# Designing a minibinder against a terminase small subunit

What is the target? It is the terminase small subunit from *Haemophilus parahaemolyticus*, possibly one domain of it. Proteins of this family help phages recognize their DNA for packaging.

Target sequence: MSEQGIRAQFAKAYAQKGIAKLALVEALGKERADKMNPHTLRARASELLNDYLTVVLIEQEKKAMRERGQPLPKYRRRTYRADLMAEKSQ

Where does the binder sit? It covers a strongly basic surface. Lys21, Arg42, Lys74, Arg76, Arg77, Arg78, Arg81 and Lys88 supply positive charge, while Ile19, Ala20, Leu22, Leu49, Leu84 and Met85 offer greasy patches. Tyr14, His39 and Tyr75 add rings. The binder is an 88-residue helical minibinder.

Starting binder sequence: SENEEFAEKIWEEFSKKPEFRKKMRKLIKEFRSKGLSAEDFSYQDLEFMLYEVDSKLGEKYLDKIEGMSDDGILEVIEFFRKKIAEKL

Here is the predicted structure of the unmutated complex.
């Protein structure tokens, strides 16, 4: 029920689903999600996805999924931007 | 397929909108400048393109896509990737 736990659950769900709104629904649970306006859910999911700590947790979950042989969704963005930003910072 | 036909419906409807065409041109410029390929076009890109152009219609179509299986969602994204590839 903690808000800190919601961020962690969101990151895990997003790594698996690749869709921010659906990941937030899973993290909140059906009961809480059903009480929210769909536009609000989408907006809040976007805010979470743009948070640096959330991104770190997502990358950690993707690494864990890879180590256990679990495939990532093919319709999500590759981590190309992160590699490009690291390259430019040199 | 039914999912590909739905993707084509979305494309035809939104391509008539000047704001969609403007955002598409910006997306293509970004992809070219960063060396991205059509495979880098993601659900998040589609979500942004539709919702920002027409929030009511975009939400309706996104909700339908979000109710599809993973394979169905991929079919929709692959349709749009084809459109992106044609422009790159």
């Amino acid at each position: 029920m903690s808000e800190q736990g919601i961020r962690a659950q969101f990151a895990k769900a997003y790594a698996q689903k690749g869709i921010a709104k659906l990941a937030l629904v899973e993290a909140l649970g059906k009961e809480r999600a059903d009480k929210m306006n769909p536009h609000t859910l989408r907006a809040r999911a976007s805010e979470l996805l743009n948070d640096y700590l959330t991104v770190v947790l997502i990358e950690q979950e993707k690494k864990a999924m890879r180590e256990r042989g679990q495939p990532l969704p093919k319709y999500r963005r590759r981590t190309y931007r992160a590699d490009l930003m690291a390259e430019k910072s040199q | 397929s039914e999912n590909e036909e739905f993707a084509e419906k979305i494309w035809e409807e939104f391509s008539k909108k000047p704001e969609f065409r403007k955002k598409m041109r910006k997306l293509i410029k970004e992809f070219r400048s960063k060396g991205l390929s059509a495979e880098d076009f993601s659900y998040q890109d589609l979500e942004f393109m539709l919702y920002e152009v027409d929030s009511k219609l975009g939400e309706k179509y996104l909700d339908k896509i979000e109710g599809m299986s993973d394979d169905g969602i991929l079919e929709v994204i692959e349709f749009f990737r084809k459109k992106i590839a044609e422009k790159l």

How are edits judged? Each step edits the incumbent, the best design so far, and replaces it only if the variant ranks better. Both the structures and the binding outcomes are computed predictions; nothing here has been measured.

## Step 1

I would like to ask, if you don't mind, whether Lys34Phe/Gln44Glu/Asp70Glu/Leu74Phe is bad news for the binding of the starting design.

No, it is good news: predicted binding improves, and all four edits carry forward. On helix 2, Lys34 makes only marginal contact with the target, whereas Phe34 rests against Met85 and Lys88. On helix 3, Glu44 gains hydrogen bonds to Tyr14 and the backbone of Ala20, and contacts Leu49. On helix 5, Glu70 loses Asp70's hydrogen bond to Tyr75, and Phe74 keeps Lys74 but not Tyr75. Replacing a positive charge with a greasy ring at 34 probably suits this basic surface, but the four edits are not separated.

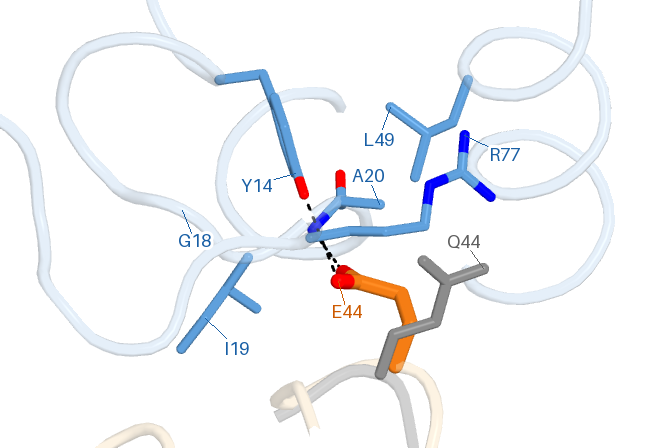
Close-up of Gln44Glu, with the old side chain gray, the new one orange and the target's Tyr14, Gly18, Ile19, Ala20, Leu49 and Arg77 blue. Only one of the repeated predictions is pictured each time, with dashes for its possible hydrogen bonds; the text counts only contacts that most of the models share.

## Step 2

Predict the consequence of Ile77Thr for target engagement.

Probably weaker engagement, by a plain margin, so the incumbent stays. The binder's Ile77, on helix 5, lies against the target's Tyr75; Thr77 hardly reaches it. A smaller, more polar side chain likely gives that ring less greasy surface to rest on. Elsewhere, Glu70 gains a salt bridge with Lys17, but Glu39 loses its salt bridge with Arg78, and the hydrogen bonds from Glu44 to Tyr14 and from Tyr51 to His39 disappear.

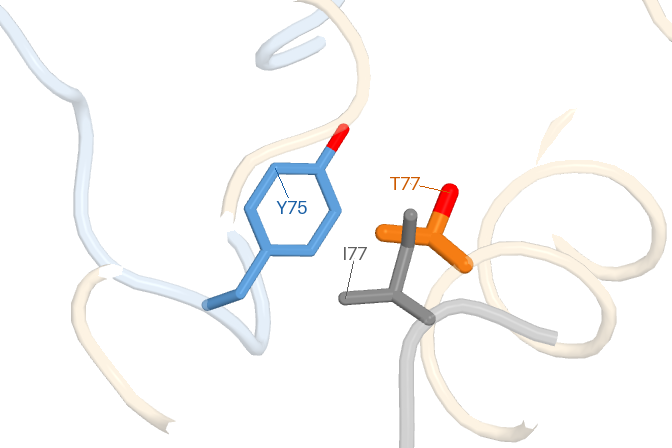
Close-up of Ile77Thr beside the target's Tyr75.

## Step 3

Following Glu39Trp/Tyr51Gln/Leu62Gln/Glu66Pro, how does the binder compare with the incumbent in its binding to the target?

It is predicted to bind far worse, and the incumbent stays. In the incumbent, Glu39 pairs with Arg78, Tyr51 contacts His39 and Arg42, Leu62 lies on Arg42, and Glu66 touches Ile19 while forming salt bridges with Lys21 and Arg42. The variant has no reliable predicted placement, so no replacement contacts can be read. Two acidic residues facing a basic surface are lost, and proline tends to disrupt a helix such as helix 4; either could contribute, but the edits came together.

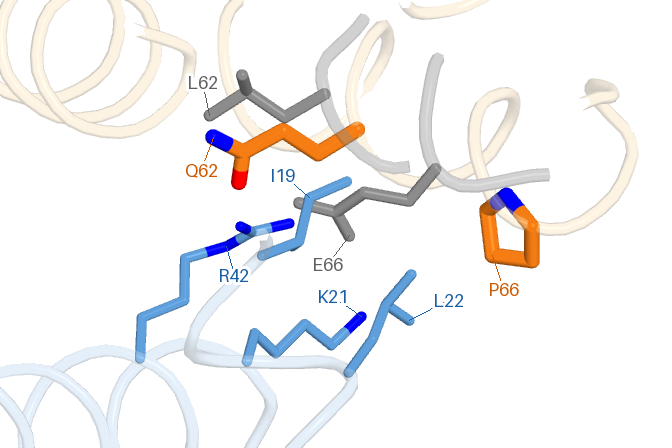
Close-up of Glu66Pro and Leu62Gln, laid onto the earlier design's pose, with the target's Ile19, Lys21, Leu22 and Arg42.

## Step 4

Is Tyr43Leu, if I may ask, bad news for the binding of the binder?

Yes, very bad news: predicted binding falls far below the incumbent, which is kept. Tyr43 opens helix 3, where it rests on the target's Ile19 and shares a backbone-to-backbone hydrogen bond with Tyr75. With Leu43, the model no longer settles on a way to dock. Leucine is greasy but has no ring, so the likely inference is that this position needs an aromatic side chain.

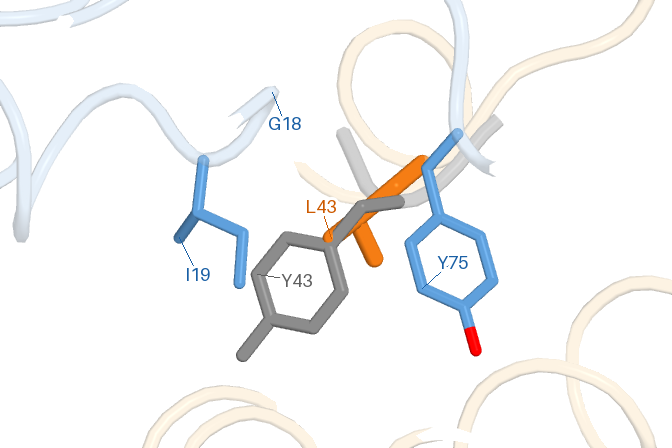
Close-up of Tyr43Leu with the target's Gly18, Ile19 and Tyr75.

## Step 5

What consequence would you predict for target engagement from Phe31Trp/Leu36Met/Glu59Ile/Leu62Ala?

Probably much weaker engagement; the incumbent stays. Phe31 and Leu36 both lie against the target's Arg81, and neither Trp31 nor Met36 holds a lasting contact. On helix 4, Glu59 has a salt bridge with Arg42 and Leu62 rests on the same residue, while Ile59 and Ala62 only graze it. Losing a negative charge beside an arginine is a probable cost, though the bundle hides each edit's share. New salt bridges from Asp40 to Arg78 and Asp71 to Lys74 do not rescue the prediction.

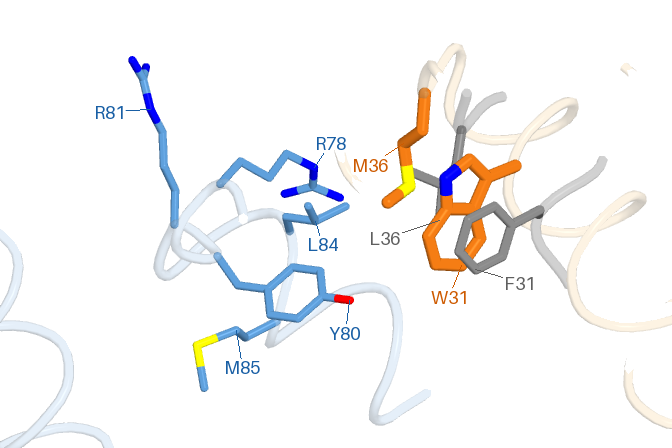
Close-up of Leu36Met and Phe31Trp with the target's Arg78, Tyr80, Arg81, Leu84 and Met85.

## Step 6

Following Phe31Tyr/Glu47Trp/Asp63Trp/Ile73Phe, how does the binder fare against the incumbent?

It is expected to bind far worse, so none of these edits is kept. Before the change, Phe31 touches Arg81, Glu47 contacts and pairs with Arg42, Asp63 pairs with Lys21, and Ile73 rests on Ile19 and Tyr75. Afterwards the predicted complex is too uncertain to give contacts. Two of the edits swap an acid for a bulky neutral ring, which plausibly removes attraction to the target's Arg42 and Lys21. Which edit matters most remains unknown.

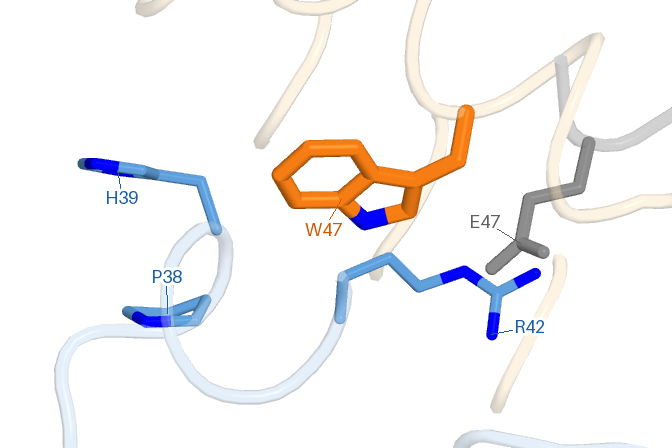
Close-up of Glu47Trp with the target's Pro38, His39 and Arg42.

## Step 7

Would Glu66Lys, if you don't mind my asking, be bad news for the binding of the binder?

Yes, and strongly so: the variant is predicted to bind far worse, and the incumbent stays. Glu66, on helix 4, touches the target's Ile19 and forms salt bridges with Lys21 and Arg42. Lys66 leaves the model without a dependable complex. This is a single edit, so the loss belongs to it, and charge is the likely reason: a positive side chain now faces two positive target residues.

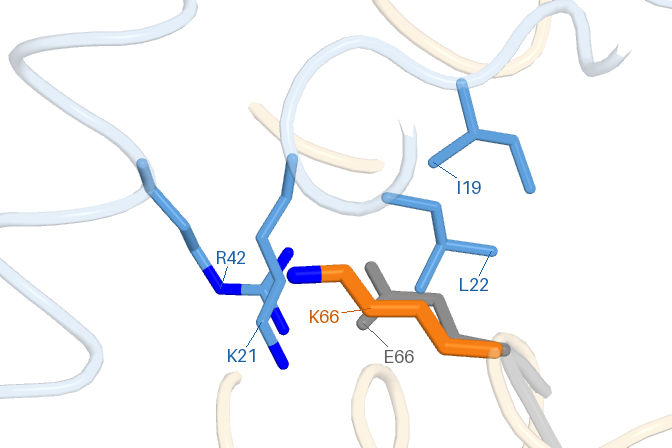
Close-up of Glu66Lys, laid onto the earlier design's pose, with the target's Ile19, Lys21, Leu22 and Arg42.

## Step 8

Predict the consequence of Phe34Glu/Ser42Asp/Glu70Asp/Phe74Asp for target engagement.

Probably weaker engagement, plainly though not drastically, and the incumbent stays. Phe34's contacts with Met85 and Lys88 vanish with Glu34. Asp42 touches Arg76 where Ser42 touches Arg77, Asp70 has no lasting contact, and Asp74 still touches Lys74. The whole binder also shifts, losing the salt bridges from Glu39 to Arg78 and Asp45 to Arg81. Extra negative charge is evidently not enough by itself on this basic surface, perhaps because greasy contact is given up at 34.

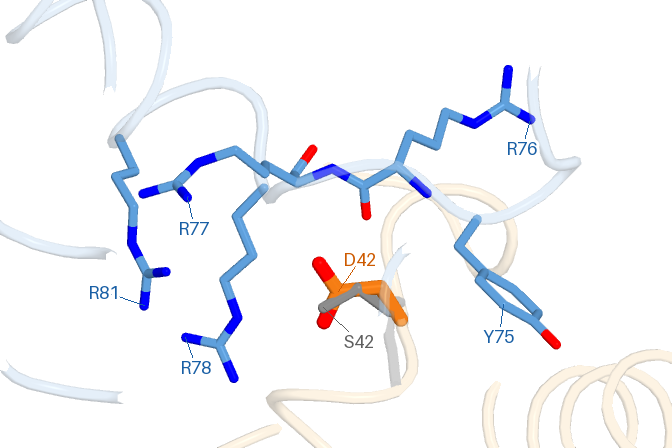
Close-up of Ser42Asp with the target's Tyr75, Arg76, Arg77, Arg78 and Arg81.

## Step 9

Following Leu62Tyr, how does the binder compare with the incumbent in its binding to the target?

It is predicted to bind far worse, and Leu62 remains. This helix 4 leucine lies against the target's Arg42, in the midst of acidic neighbors that pair with the same arginine. With Tyr62, no trustworthy arrangement of the two proteins emerges. The edit stands alone, so the drop is its own; the larger side chain probably does not fit where leucine does.

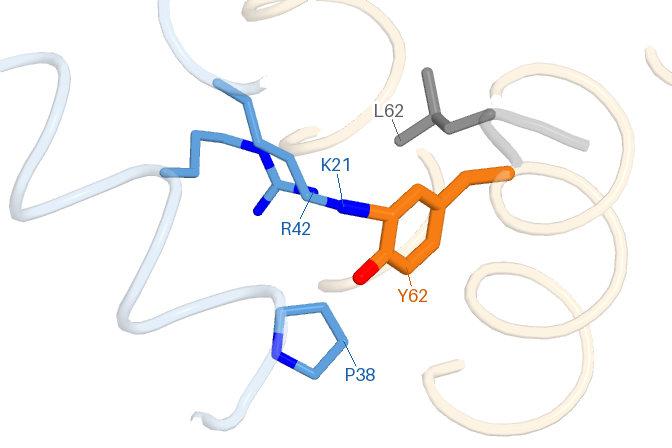
Close-up of Leu62Tyr with the target's Lys21, Pro38 and Arg42.

## Step 10

May I ask whether Glu70Asp is bad news for the binding of the binder?

It is neither good nor bad: predicted binding is about the same, and the incumbent keeps Glu70. At this helix 5 position, Glu70 only skims the target's Tyr75, while the shorter Asp70 forms a hydrogen bond to it. Against that gain, Glu39 loses its salt bridge with Arg78. The two changes may offset each other. Because this edit reverses one from step 1, it also suggests that the earlier improvement owes little to position 70.

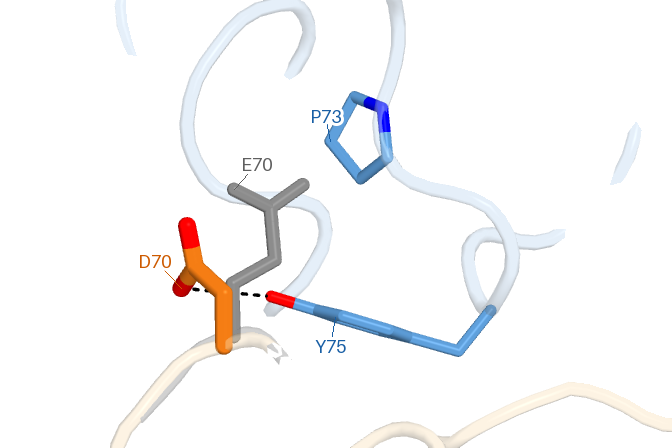
Close-up of Glu70Asp with the target's Pro73 and Tyr75.

## Step 11

What would you predict for target engagement after Gly35Asn/Glu44Asp/Glu47Leu/Phe48His?

Probably far weaker engagement; the incumbent stays. Glu44 bonds to Tyr14 and to the backbone of Ala20, and Glu47 forms a salt bridge with Arg42. Gly35 and Phe48 have no lasting target contact. The variant's docking is too uncertain to show what replaces these. Leu47 cannot offer Arg42 a negative charge, which is a likely part of the loss, but the other three edits may contribute too.

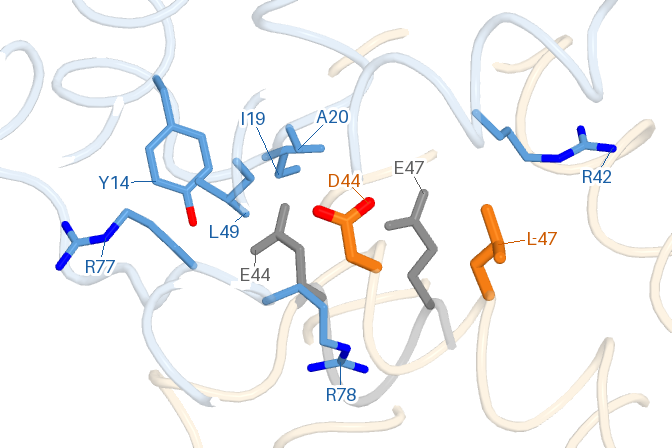
Close-up of Glu44Asp and Glu47Leu with the target's Tyr14, Ile19, Ala20, Arg42, Leu49, Arg77 and Arg78.

## Step 12

Following Ser42Thr, does the binder match the incumbent in its binding to the target?

No, it is predicted to bind worse, by a plain margin, and Ser42 stays. This loop serine sits against the target's Arg77; Thr42 has no lasting contact. Hydrogen bonds from Glu44 to Tyr14 and Tyr51 to His39 are lost as well, along with Glu66's contact with Ile19. Threonine keeps the hydroxyl but is bulkier, so size is the likelier problem.

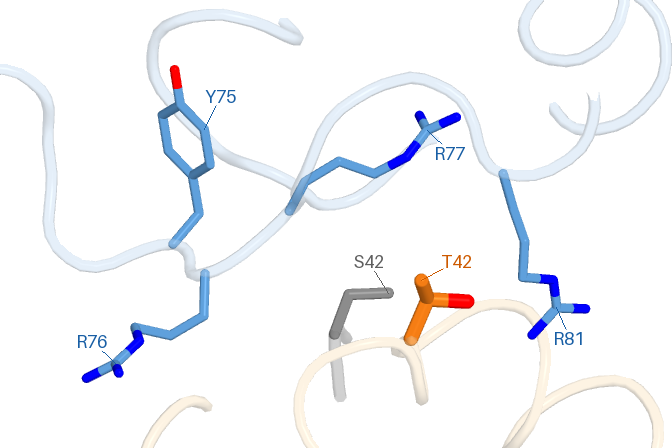
Close-up of Ser42Thr with the target's Tyr75, Arg76, Arg77 and Arg81.

## Step 13

I would like to ask whether Tyr43Phe is bad news for the binding of the binder.

No, it is good news: predicted binding improves plainly, and Phe43 joins the incumbent. The ring still rests on the target's Ile19, although the backbone-to-backbone hydrogen bond with Tyr75 is no longer seen. The nearby loop gains contacts: Ser37 bonds to Arg78, Asp40 pairs with Arg78, and Ser42 bonds to Arg77. Set beside the leucine of step 4, this suggests that the aromatic ring matters here and the hydroxyl does not.

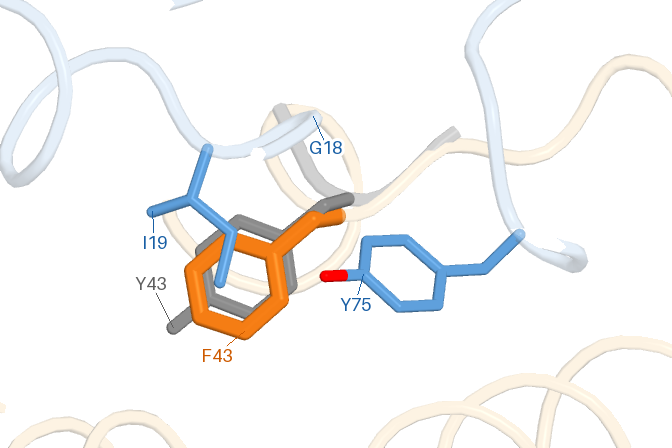
Close-up of Tyr43Phe with the target's Gly18, Ile19 and Tyr75.

## Step 14

Predict the consequence of Met24Arg for target engagement.

Probably weaker engagement, plainly so, and the incumbent stays. Neither Met24 nor Arg24, on helix 2, has a lasting contact with the target. The only listed change is the loss of the hydrogen bond from Ser37 to Arg78. The contacts therefore do little to explain the result; an added positive charge may be unhelpful in a binder for so basic a surface, but that is only a guess.

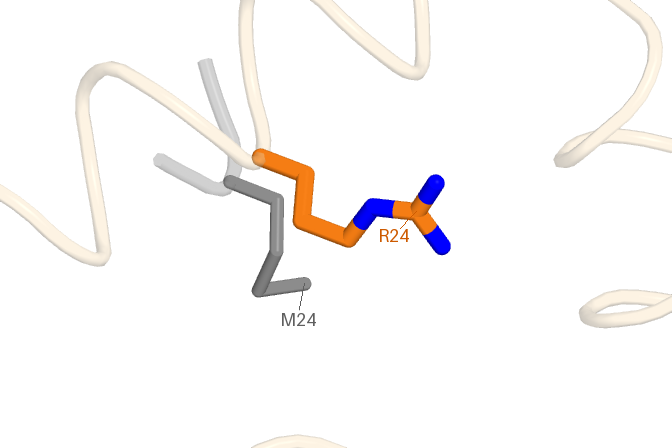
Close-up of Met24Arg, with no target residue close enough to be drawn.

## Step 15

Following Glu2Lys/Trp11Tyr/Phe34Leu/Phe74Leu, how does the binder compare with the incumbent?

It is predicted to bind comparably, so the incumbent is retained. Positions 2 and 11, on helix 1, have no lasting target contact before or after. Leu34 still touches Leu84 and Met85, exchanging Lys88 for Arg81, and Leu74 keeps both Lys74 and Tyr75. Phe31 and Leu36 gain contact with Arg81, while Glu30 loses its salt bridge there. Leucine and phenylalanine are both greasy, which probably explains why the swaps are tolerated together.

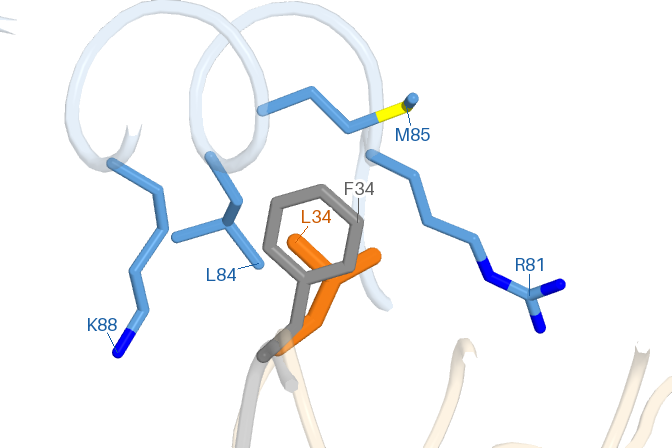
Close-up of Phe34Leu with the target's Arg81, Leu84, Met85 and Lys88.

## Step 16

Is Leu36Asn/Ser42Leu/Glu59Asp/Phe74Tyr bad news, if you don't mind my asking, for the binding of the binder?

Yes, it is: predicted binding is far worse, and the incumbent stays. Leu36 contacts the target's Leu84, Ser42 hydrogen-bonds to Arg77, Glu59 pairs with Arg42, and Phe74 rests on Lys74 and Tyr75. None of these can be followed into the variant, whose pose is unresolved. Leu42 cannot hydrogen-bond through its side chain, a probable cost beside an arginine, but the damage cannot be assigned to one edit.

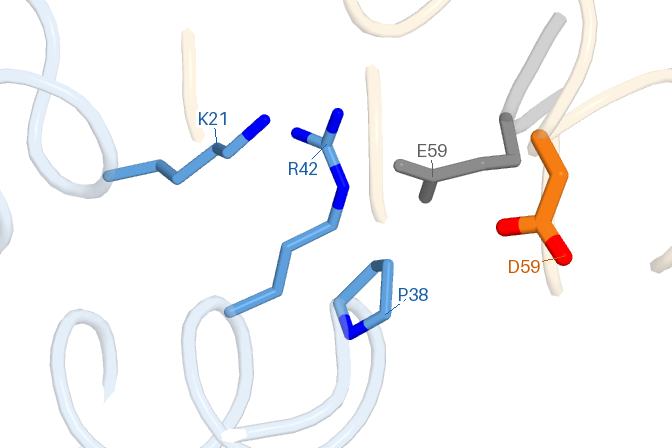
Close-up of Glu59Asp, laid onto the earlier design's pose, with the target's Lys21, Pro38 and Arg42.

## Step 17

Predict the consequence of Leu62Phe for target engagement.

Probably much weaker engagement, and Leu62 is kept. Phe62 barely meets the target's Arg42, on which Leu62 rests. Nearby, Asp63 loses its salt bridges with Lys21 and Arg42, and Glu66 loses Ile19. Phenylalanine is as greasy as leucine but larger, so, as with tyrosine in step 9, size is the likely difficulty.

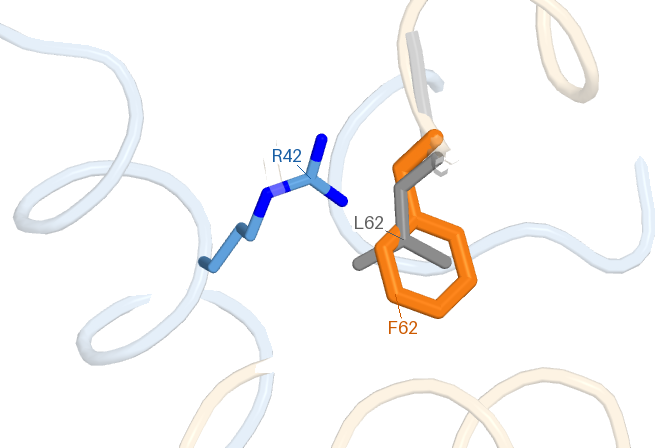
Close-up of Leu62Phe with the target's Arg42.

## Which design leads, and what does this target want?

The overall best is the step 13 design, predicted to bind far better than the start. It carries Lys34Phe, Tyr43Phe, Gln44Glu, Asp70Glu and Leu74Phe.

Final binder sequence: SENEEFAEKIWEEFSKKPEFRKKMRKLIKEFRSFGLSAEDFSFEDLEFMLYEVDSKLGEKYLDKIEGMSEDGIFEVIEFFRKKIAEKL

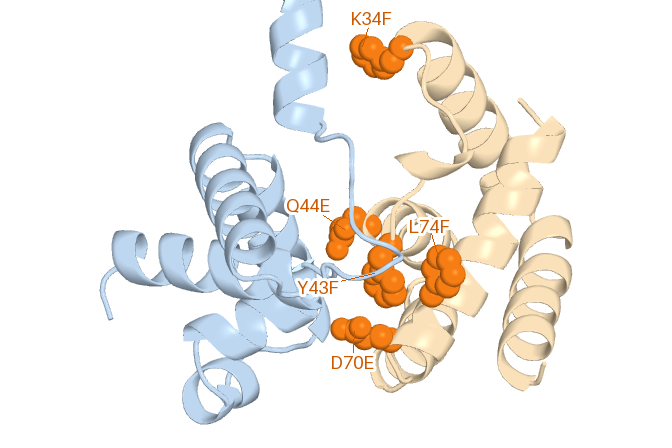
The whole final complex, with the target pale blue, the binder pale orange and the side chains that differ from the start shown as orange spheres.

What carries the interface? The predictions favor an acidic face on helices 3 and 4. Glu47, Glu59, Asp63 and Glu66 meet the target's Arg42, and Asp63 and Glu66 also reach Lys21. Reversing the charge at 66 is predicted to be very costly on its own. Replacements at 47, 59 and 63 fail only within bundles, so their separate importance is likely but unproven. Glu44 belongs to a bundle that improves the prediction, and it reaches Tyr14, Ala20 and Arg77.

Which positions need a particular shape? Position 43 favors an aromatic ring against Ile19, with phenylalanine ahead of tyrosine and leucine far behind. Position 62 favors leucine: both larger rings fail alone, and alanine and glutamine fail in bundles. Position 42 favors small serine near Arg77, since threonine alone is predicted to be worse.

Where does greasy surface help? Ile77 suits Tyr75 better than threonine does. Position 34 appears to favor a greasy residue near Leu84 and Met85, and 74 accepts either phenylalanine or leucine, though both were tested only in bundles. Position 70 is forgiving between aspartate and glutamate.

What should be avoided? The predictions advise against positive charge facing Lys21 and Arg42, bulk at 62 or 42, and loss of the ring at 43. They also caution that adding acids is no cure-all, and that a residue without target contact, such as Met24, can still matter.